# A nanobody against a helical surface of a Microbacterium DUF3263 protein

The binder covers a mostly helical stretch of a DUF3263 domain-containing protein from Microbacterium, where exposed hydrophobic side chains lie among several arginines. The binder is a 119-residue nanobody, numbered sequentially along its chain rather than by an antibody scheme. All structures and binding changes described here are computed, not measured in the lab.

Target sequence: MAELKAPALLDFEARWGHHTGAKELAIMDDLDMRPARYYQLLTRAARSLDGIAHDPMTCRRVRDETATAA

Starting nanobody: EVQLQESGGGLVQAGGSLRLSCAASGRTFSIDIMGWFRQAPGKEREFVAEITWSDGSTYYADSVKGRFTISRDNAKNTVYLQMNSLKPEDTAVYYCAALDSDGRQGLYWGQGTQVTVSS

The two are predicted to dock like this:
């Protein structure tokens, strides 16, 4: 099972934006992973220095969304 | 404003060691993550290492694993990079970076410190 690095996850997130049915299908079809796993990895990527240096705006949006999800 | 000040760079022979420091100063901020990047002439900036402030967990680029160790001193708001077994390929300007716990900003960056490894 291949594990995507933070830049690739953030590029995908920037392309697709907020969660939709179409995004969910793209995660499964293009990335070959379950949406729950995708969001687990994405949350980690958005808090990594490598991820933030790569795409600070997408990282900020992801962090903002997870901070308010409680 | 948060300011990051690197120190400890210099010239060293291959196989040698250096210890870099980066101190964070400024009004009222809480560190979430600190770490190091490097940039060699003509190359893109490359992630080196990071440490999560709350639990001390670390993560390293594959190119430096086993040779570099990142650590922190919470009381001084300072991160350290112990660089052992240095290679000419490690020659670069090393930049400190930090993410504030507020999370509304991108990274804060230091001005950089030169590390030169001669063969």
């Amino acid at each position: 099972m291949a594990e995507l690095k933070a830049p690739a996850l953030l590029d995908f997130e920037a392309r697709w934006g907020h969660h939709t049915g179409a995004k969910e299908l793209a995660i499964m079809d293009d990335l070959d992973m379950r949406p729950a796993r995708y969001y687990q990895l994405l949350t980690r990527a958005a808090r990594s220095l490598d991820g933030i240096a790569h795409d600070p705006m997408t990282c900020r949006r992801v962090r903002d969304e997870t901070a308010t999800a409680a | 404003e948060v300011q990051l000040q690197e120190s400890g760079g210099g010239l060293v022979q291959a196989g040698g060691s250096l210890r870099l420091s980066c101190a964070a100063s400024g009004r009222t901020f809480s560190i979430d993550i600190m770490g190091w990047f490097r940039q060699a002439p003509g190359k893109e900036r490359e992630f080196v290492a990071e440490i999560t402030w709350s639990d001390g967990s670390t993560y390293y680029a594959d190119s430096v694993k086993g040779r570099f160790t990142i650590s922190r001193d919470n009381a001084k708001n300072t991160v350290y990079l112990q660089m052992n077994s240095l290679k000419p390929e490690d020659t670069a300007v090393y930049y400190c970076a930090a993410l504030d716990s507020d999370g509304r900003q991108g990274l804060y960056w230091g001005q950089g410190t030169q590390v030169t490894v001669s063969s």

At the outset, the binder's Ile33, Phe37, Glu50 and Leu107 surround target Leu49, while its CDR3 runs past Ile52 toward Arg60 and Arg63. Each mutant is made from, and compared with, the best design so far, called the parent.

## CDR3 and the residues around target Leu49

The first mutant combines Asp32Leu in CDR1 with Leu99Ile in CDR3, and is predicted to weaken binding. In the parent, Asp32 grazes target Arg47 and Leu99 rests against target Ile52. The mutant cannot be placed reliably, and either the lost charge or the altered branching could be responsible.

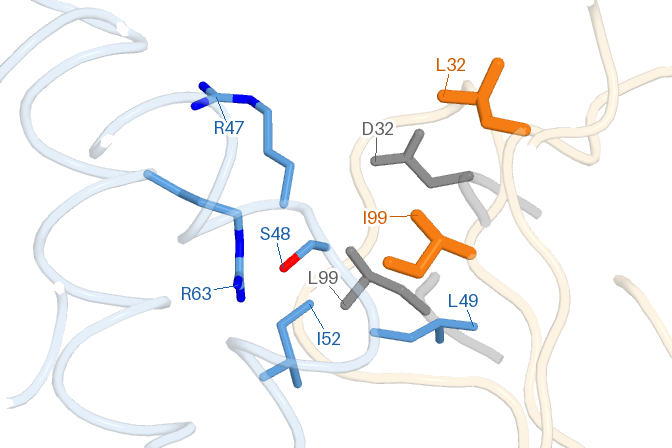
Asp32Leu and Leu99Ile near target Arg47, Leu49 and Ile52, with old side chains gray, new ones orange and target residues blue. Here and below, any dashes link polar atoms that lie close in one sampled model; a bond that most other predictions lack is treated as absent in the text.

Arg104Pro, in CDR3, is expected to hurt. Arg104 puts a positive charge near target Arg60, but its backbone also hydrogen-bonds to that residue. Proline removes the repulsion while restricting the backbone, which may explain why no convincing complex emerges.

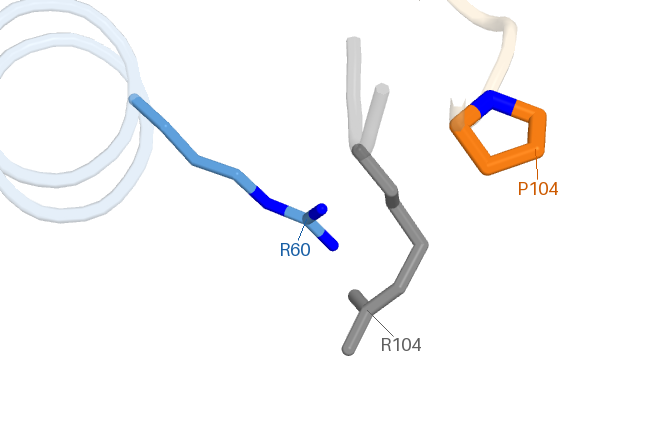
Arg104Pro beside target Arg60.

Further along CDR3, Leu107Ala is predicted to weaken binding. The leucine spans target Leu49, Ile52 and Ala53. A methyl group probably cannot cover that hydrophobic patch, and the mutant's placement is uncertain.

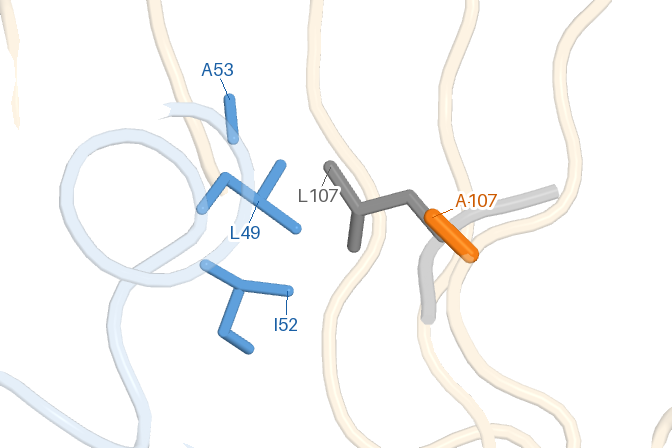
Leu107Ala laid onto the parent's pose, with target Leu49, Ile52 and Ala53.

Pairing Glu50Asp in CDR2 with Leu99Ile is expected to hurt. The binder's Glu50 lies against target Leu49 and hydrogen-bonds to its backbone, a reach the shorter aspartate may lack. There is no dependable pose to check, and the change facing target Ile52 could equally be the cause.

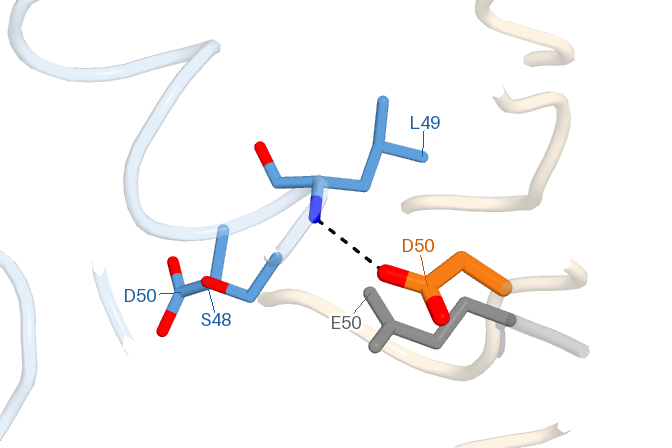
Glu50Asp beside target Ser48, Leu49 and Asp50.

Gly35Ala, in CDR1, is predicted to weaken binding sharply, and the mutant finds no settled position. Gly35 only brushes target Leu49, so its value may lie in the room it leaves for that side chain.

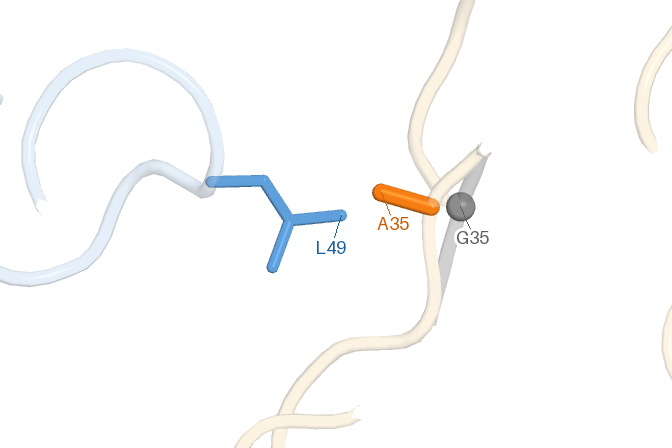
Gly35Ala laid onto the parent's pose, next to target Leu49.

Ile33Val, also in CDR1, is expected to make little difference. Valine keeps the contact with target Leu49 and gives up the one with Arg47. Salt bridges appear from binder Glu50 to target Arg44 and from binder Asp62 to target Lys5, without a net benefit. The starting design remains the parent.

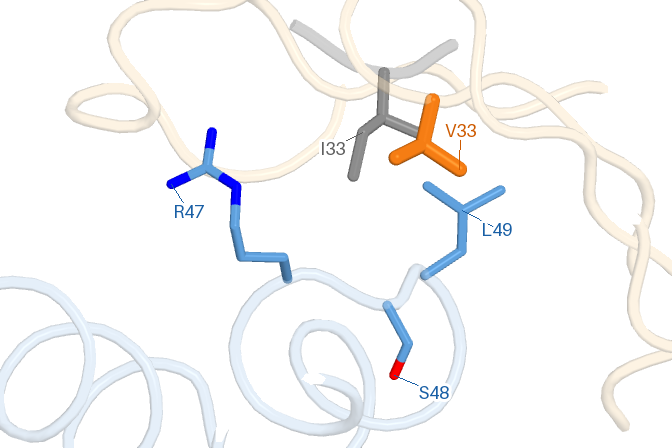
Ile33Val with target Arg47, Ser48 and Leu49.

## CDR3 along target Ile52 to Arg63

Gln105Asn is predicted to strengthen binding. The glutamine makes no lasting contact, whereas asparagine settles against target Pro56 and Arg60 and hydrogen-bonds to the arginine. The shorter side chain seems to hold its amide at a useful distance, and this mutant becomes the parent.

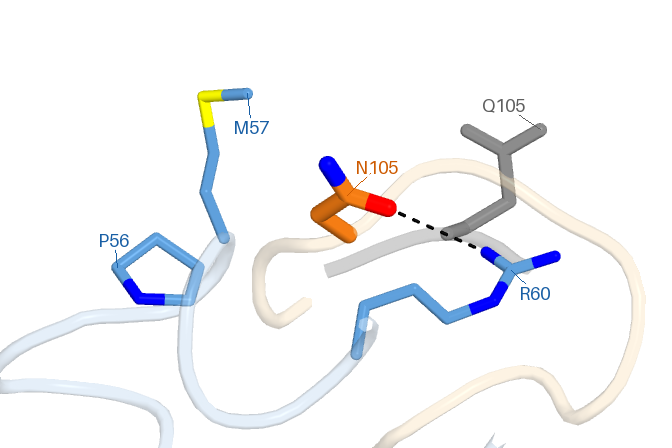
Gln105Asn with target Pro56, Met57 and Arg60.

Together, Asn105Tyr and Leu107Trp are expected to hurt badly. Large rings replace both the amide bonded to target Arg60 and the leucine covering Leu49, Ile52 and Ala53, and no trustworthy pose results. Crowding is plausible, though it cannot be assigned to either change.

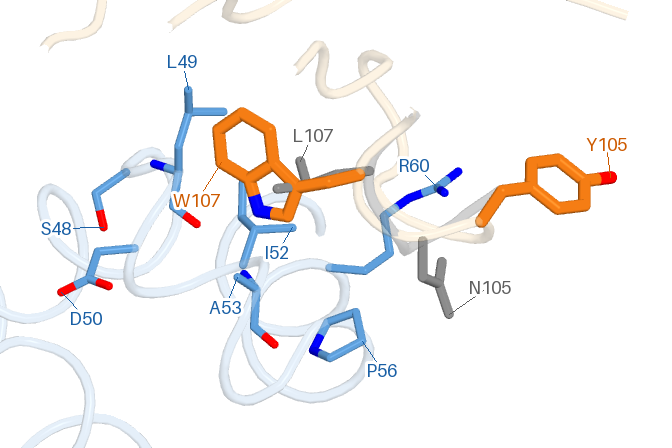
Asn105Tyr and Leu107Trp laid onto the parent's pose, with target residues including Leu49, Ile52, Ala53, Pro56 and Arg60.

Leu99His is expected to help. Histidine keeps the leucine's contact with target Ile52 and adds a hydrogen bond to Arg63, so a flat, polar ring appears to suit this border between hydrophobic and charged surface. Target Arg47 loses a salt bridge with binder Asp32 and its contact with Ile33, evidently an affordable cost. His99 is carried forward.

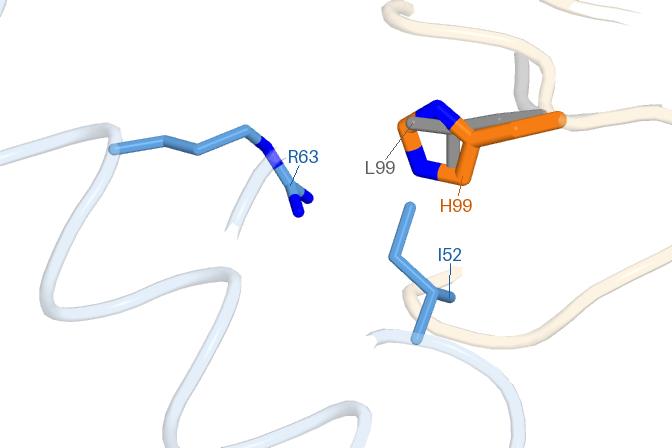
Leu99His between target Ile52 and Arg63.

## The rim and center of the hydrophobic patch

In CDR2, Tyr59Gln leaves predicted binding about the same. The tyrosine only skims target Arg44 and the glutamine has no consistent partner, so little seems to be at stake. The bridge from binder Asp62 to target Lys5 again appears without a gain, and the change is not kept.

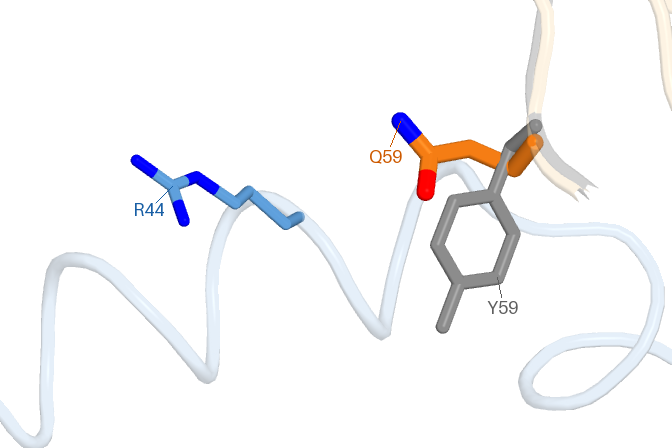
Tyr59Gln near target Arg44.

Leu107Phe is predicted to weaken binding greatly. The ring still touches target Leu49, Ile52 and Ala53, but its neighbors suffer. Binder His99 loses its hydrogen bond to Arg63, and Asn105 gives up Pro56 and its bond to Arg60, bonding to Arg63 instead. The extra bulk probably displaces CDR3.

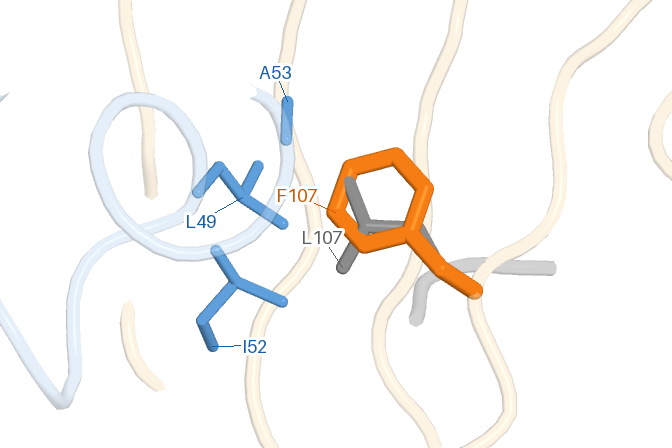
Leu107Phe against target Leu49, Ile52 and Ala53.

Gly106Thr, in CDR3, is expected to be roughly neutral. Glycine lightly touches target Ile52 and Pro56, while threonine makes firmer contact with Pro56. There is apparently room for a small side chain but little reward, and the parent stands.

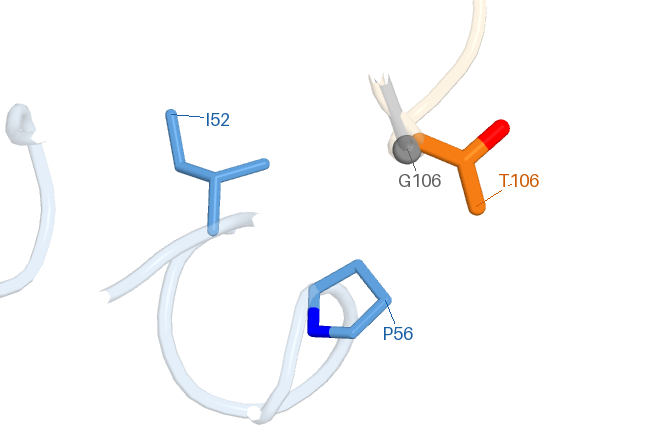
Gly106Thr with target Ile52 and Pro56.

Predicted binding hardly moves with Ile33Leu. Leucine retains the contact with target Leu49 and also reaches Ser48. Like the valine mutant, it suggests that this CDR1 position tolerates different aliphatic shapes, and it is not adopted.

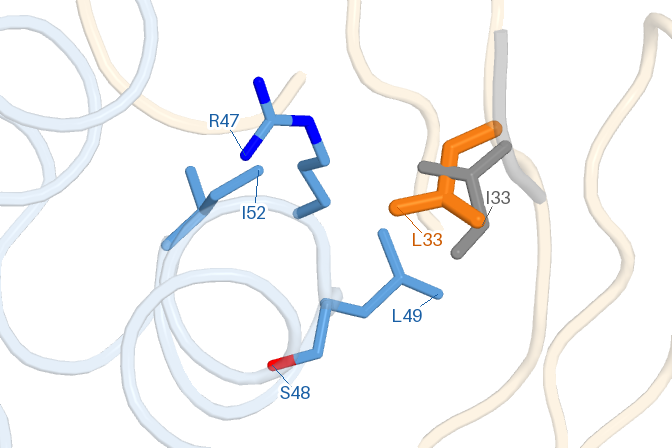
Ile33Leu with target Arg47, Ser48, Leu49 and Ile52.

His99Val is expected to hurt severely. Histidine touches target Ile52 and bonds to Arg63, whereas valine cannot make that side-chain bond and yields no reliable complex. Leucine cannot make it either, yet gives a defined pose, so valine's short reach or its branching next to the backbone probably matters too.

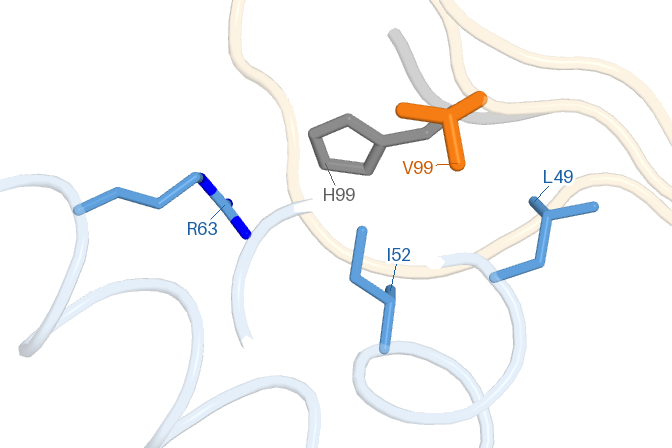
His99Val with target Leu49, Ile52 and Arg63.

The combination of Ile33Ala in CDR1 and Trp53Arg in CDR2 is predicted to strengthen binding. Alanine still touches target Leu49, and neither side chain at binder position 53 holds a contact. The gains come elsewhere: binder Tyr59 meets Arg44, Asp62 forms a salt bridge with Lys5, and Trp109 reaches Ala53. The nanobody may seat itself a little differently, but neither change can be credited alone. Both pass into the new parent.

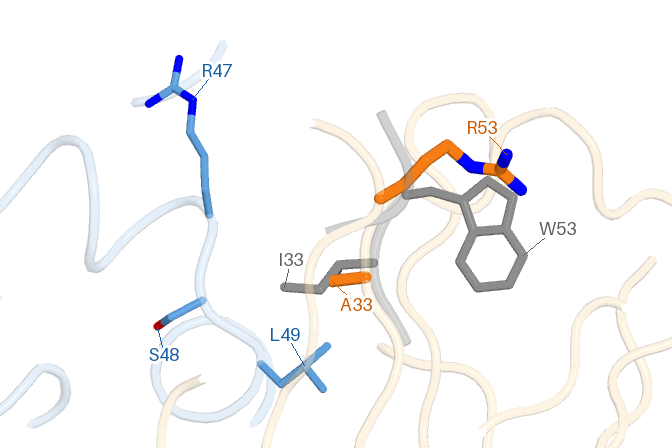
Ile33Ala and Trp53Arg, with target Arg47, Ser48 and Leu49.

On this parent, Leu107Phe is again expected to hurt badly. The contacts with target Leu49, Ile52 and Ala53 survive, but binder Asn105 leaves Pro56 and Met57 and trades its hydrogen bond to Arg60 for one to Arg63. The repetition supports the idea that a ring here pushes the loop out of place.

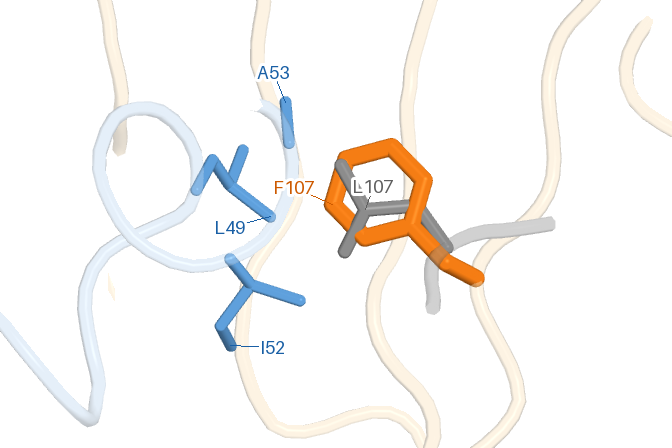
Leu107Phe in the Ala33 and Arg53 background, against target Leu49, Ile52 and Ala53.

Leu107Ile is predicted to weaken binding. Isoleucine touches the same target residues, Leu49, Ile52 and Ala53, but binder Trp109 loses its contact with Ala53. Since the two isomers are the same size, shape seems to matter here as well as volume. Leucine stays.

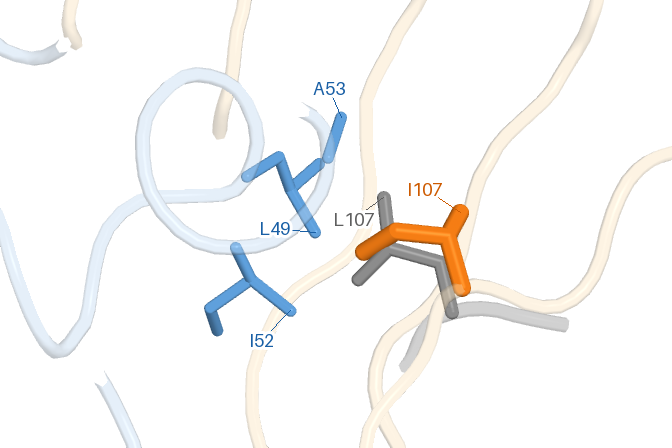
Leu107Ile against target Leu49, Ile52 and Ala53.

## The whole interface

The best design carries Ile33Ala, Trp53Arg, Leu99His and Gln105Asn. It is predicted to bind far better than the starting nanobody, with moderate confidence in the modelled interface.

Final nanobody: EVQLQESGGGLVQAGGSLRLSCAASGRTFSIDAMGWFRQAPGKEREFVAEITRSDGSTYYADSVKGRFTISRDNAKNTVYLQMNSLKPEDTAVYYCAAHDSDGRNGLYWGQGTQVTVSS

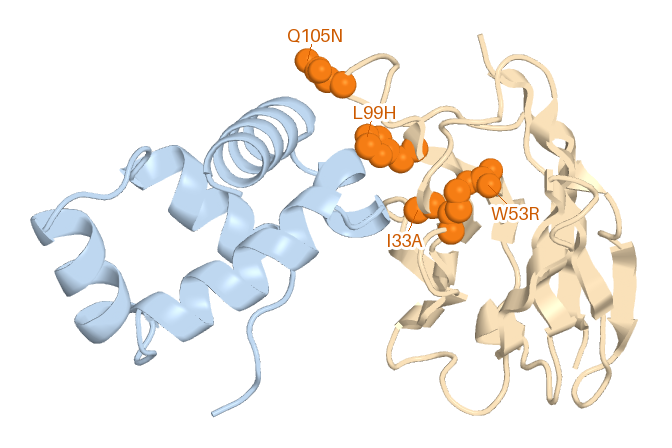
The final complex, with the target pale blue, the binder pale orange and the side chains that differ from the start as orange spheres.

## What this target wants from a binder

The predictions favor close, uncrowded cover of target Leu49, Ile52 and Ala53. Binder position 107 does best as leucine, ahead of alanine, isoleucine and especially phenylalanine. Framework residues Phe37, Phe47 and Trp109 extend the cover over target Leu49, Asp50 and Ala53, though none is varied here. Glycine is favored at binder position 35, while position 33 accepts several aliphatic side chains.

Toward the arginines, the predictions favor compact polar residues. Binder Asn105 lies against target Pro56 and Met57 and hydrogen-bonds to Arg60. His99 sits against Ile52, although its bond to Arg63 is not a steady feature of the final model. On the other side, binder Glu50 bonds to the Leu49 backbone and pairs with Arg44, which Tyr59 also touches. The bridge from binder Asp62 to target Lys5 also turns up in neutral mutants, so it may count for less.

The changes to avoid, on these predictions, are a ring at binder position 107, even a methyl group at 35, valine at 99 and proline at 104. A replacement can keep all its own contacts and still be disfavored, apparently because it disturbs those of its neighbors.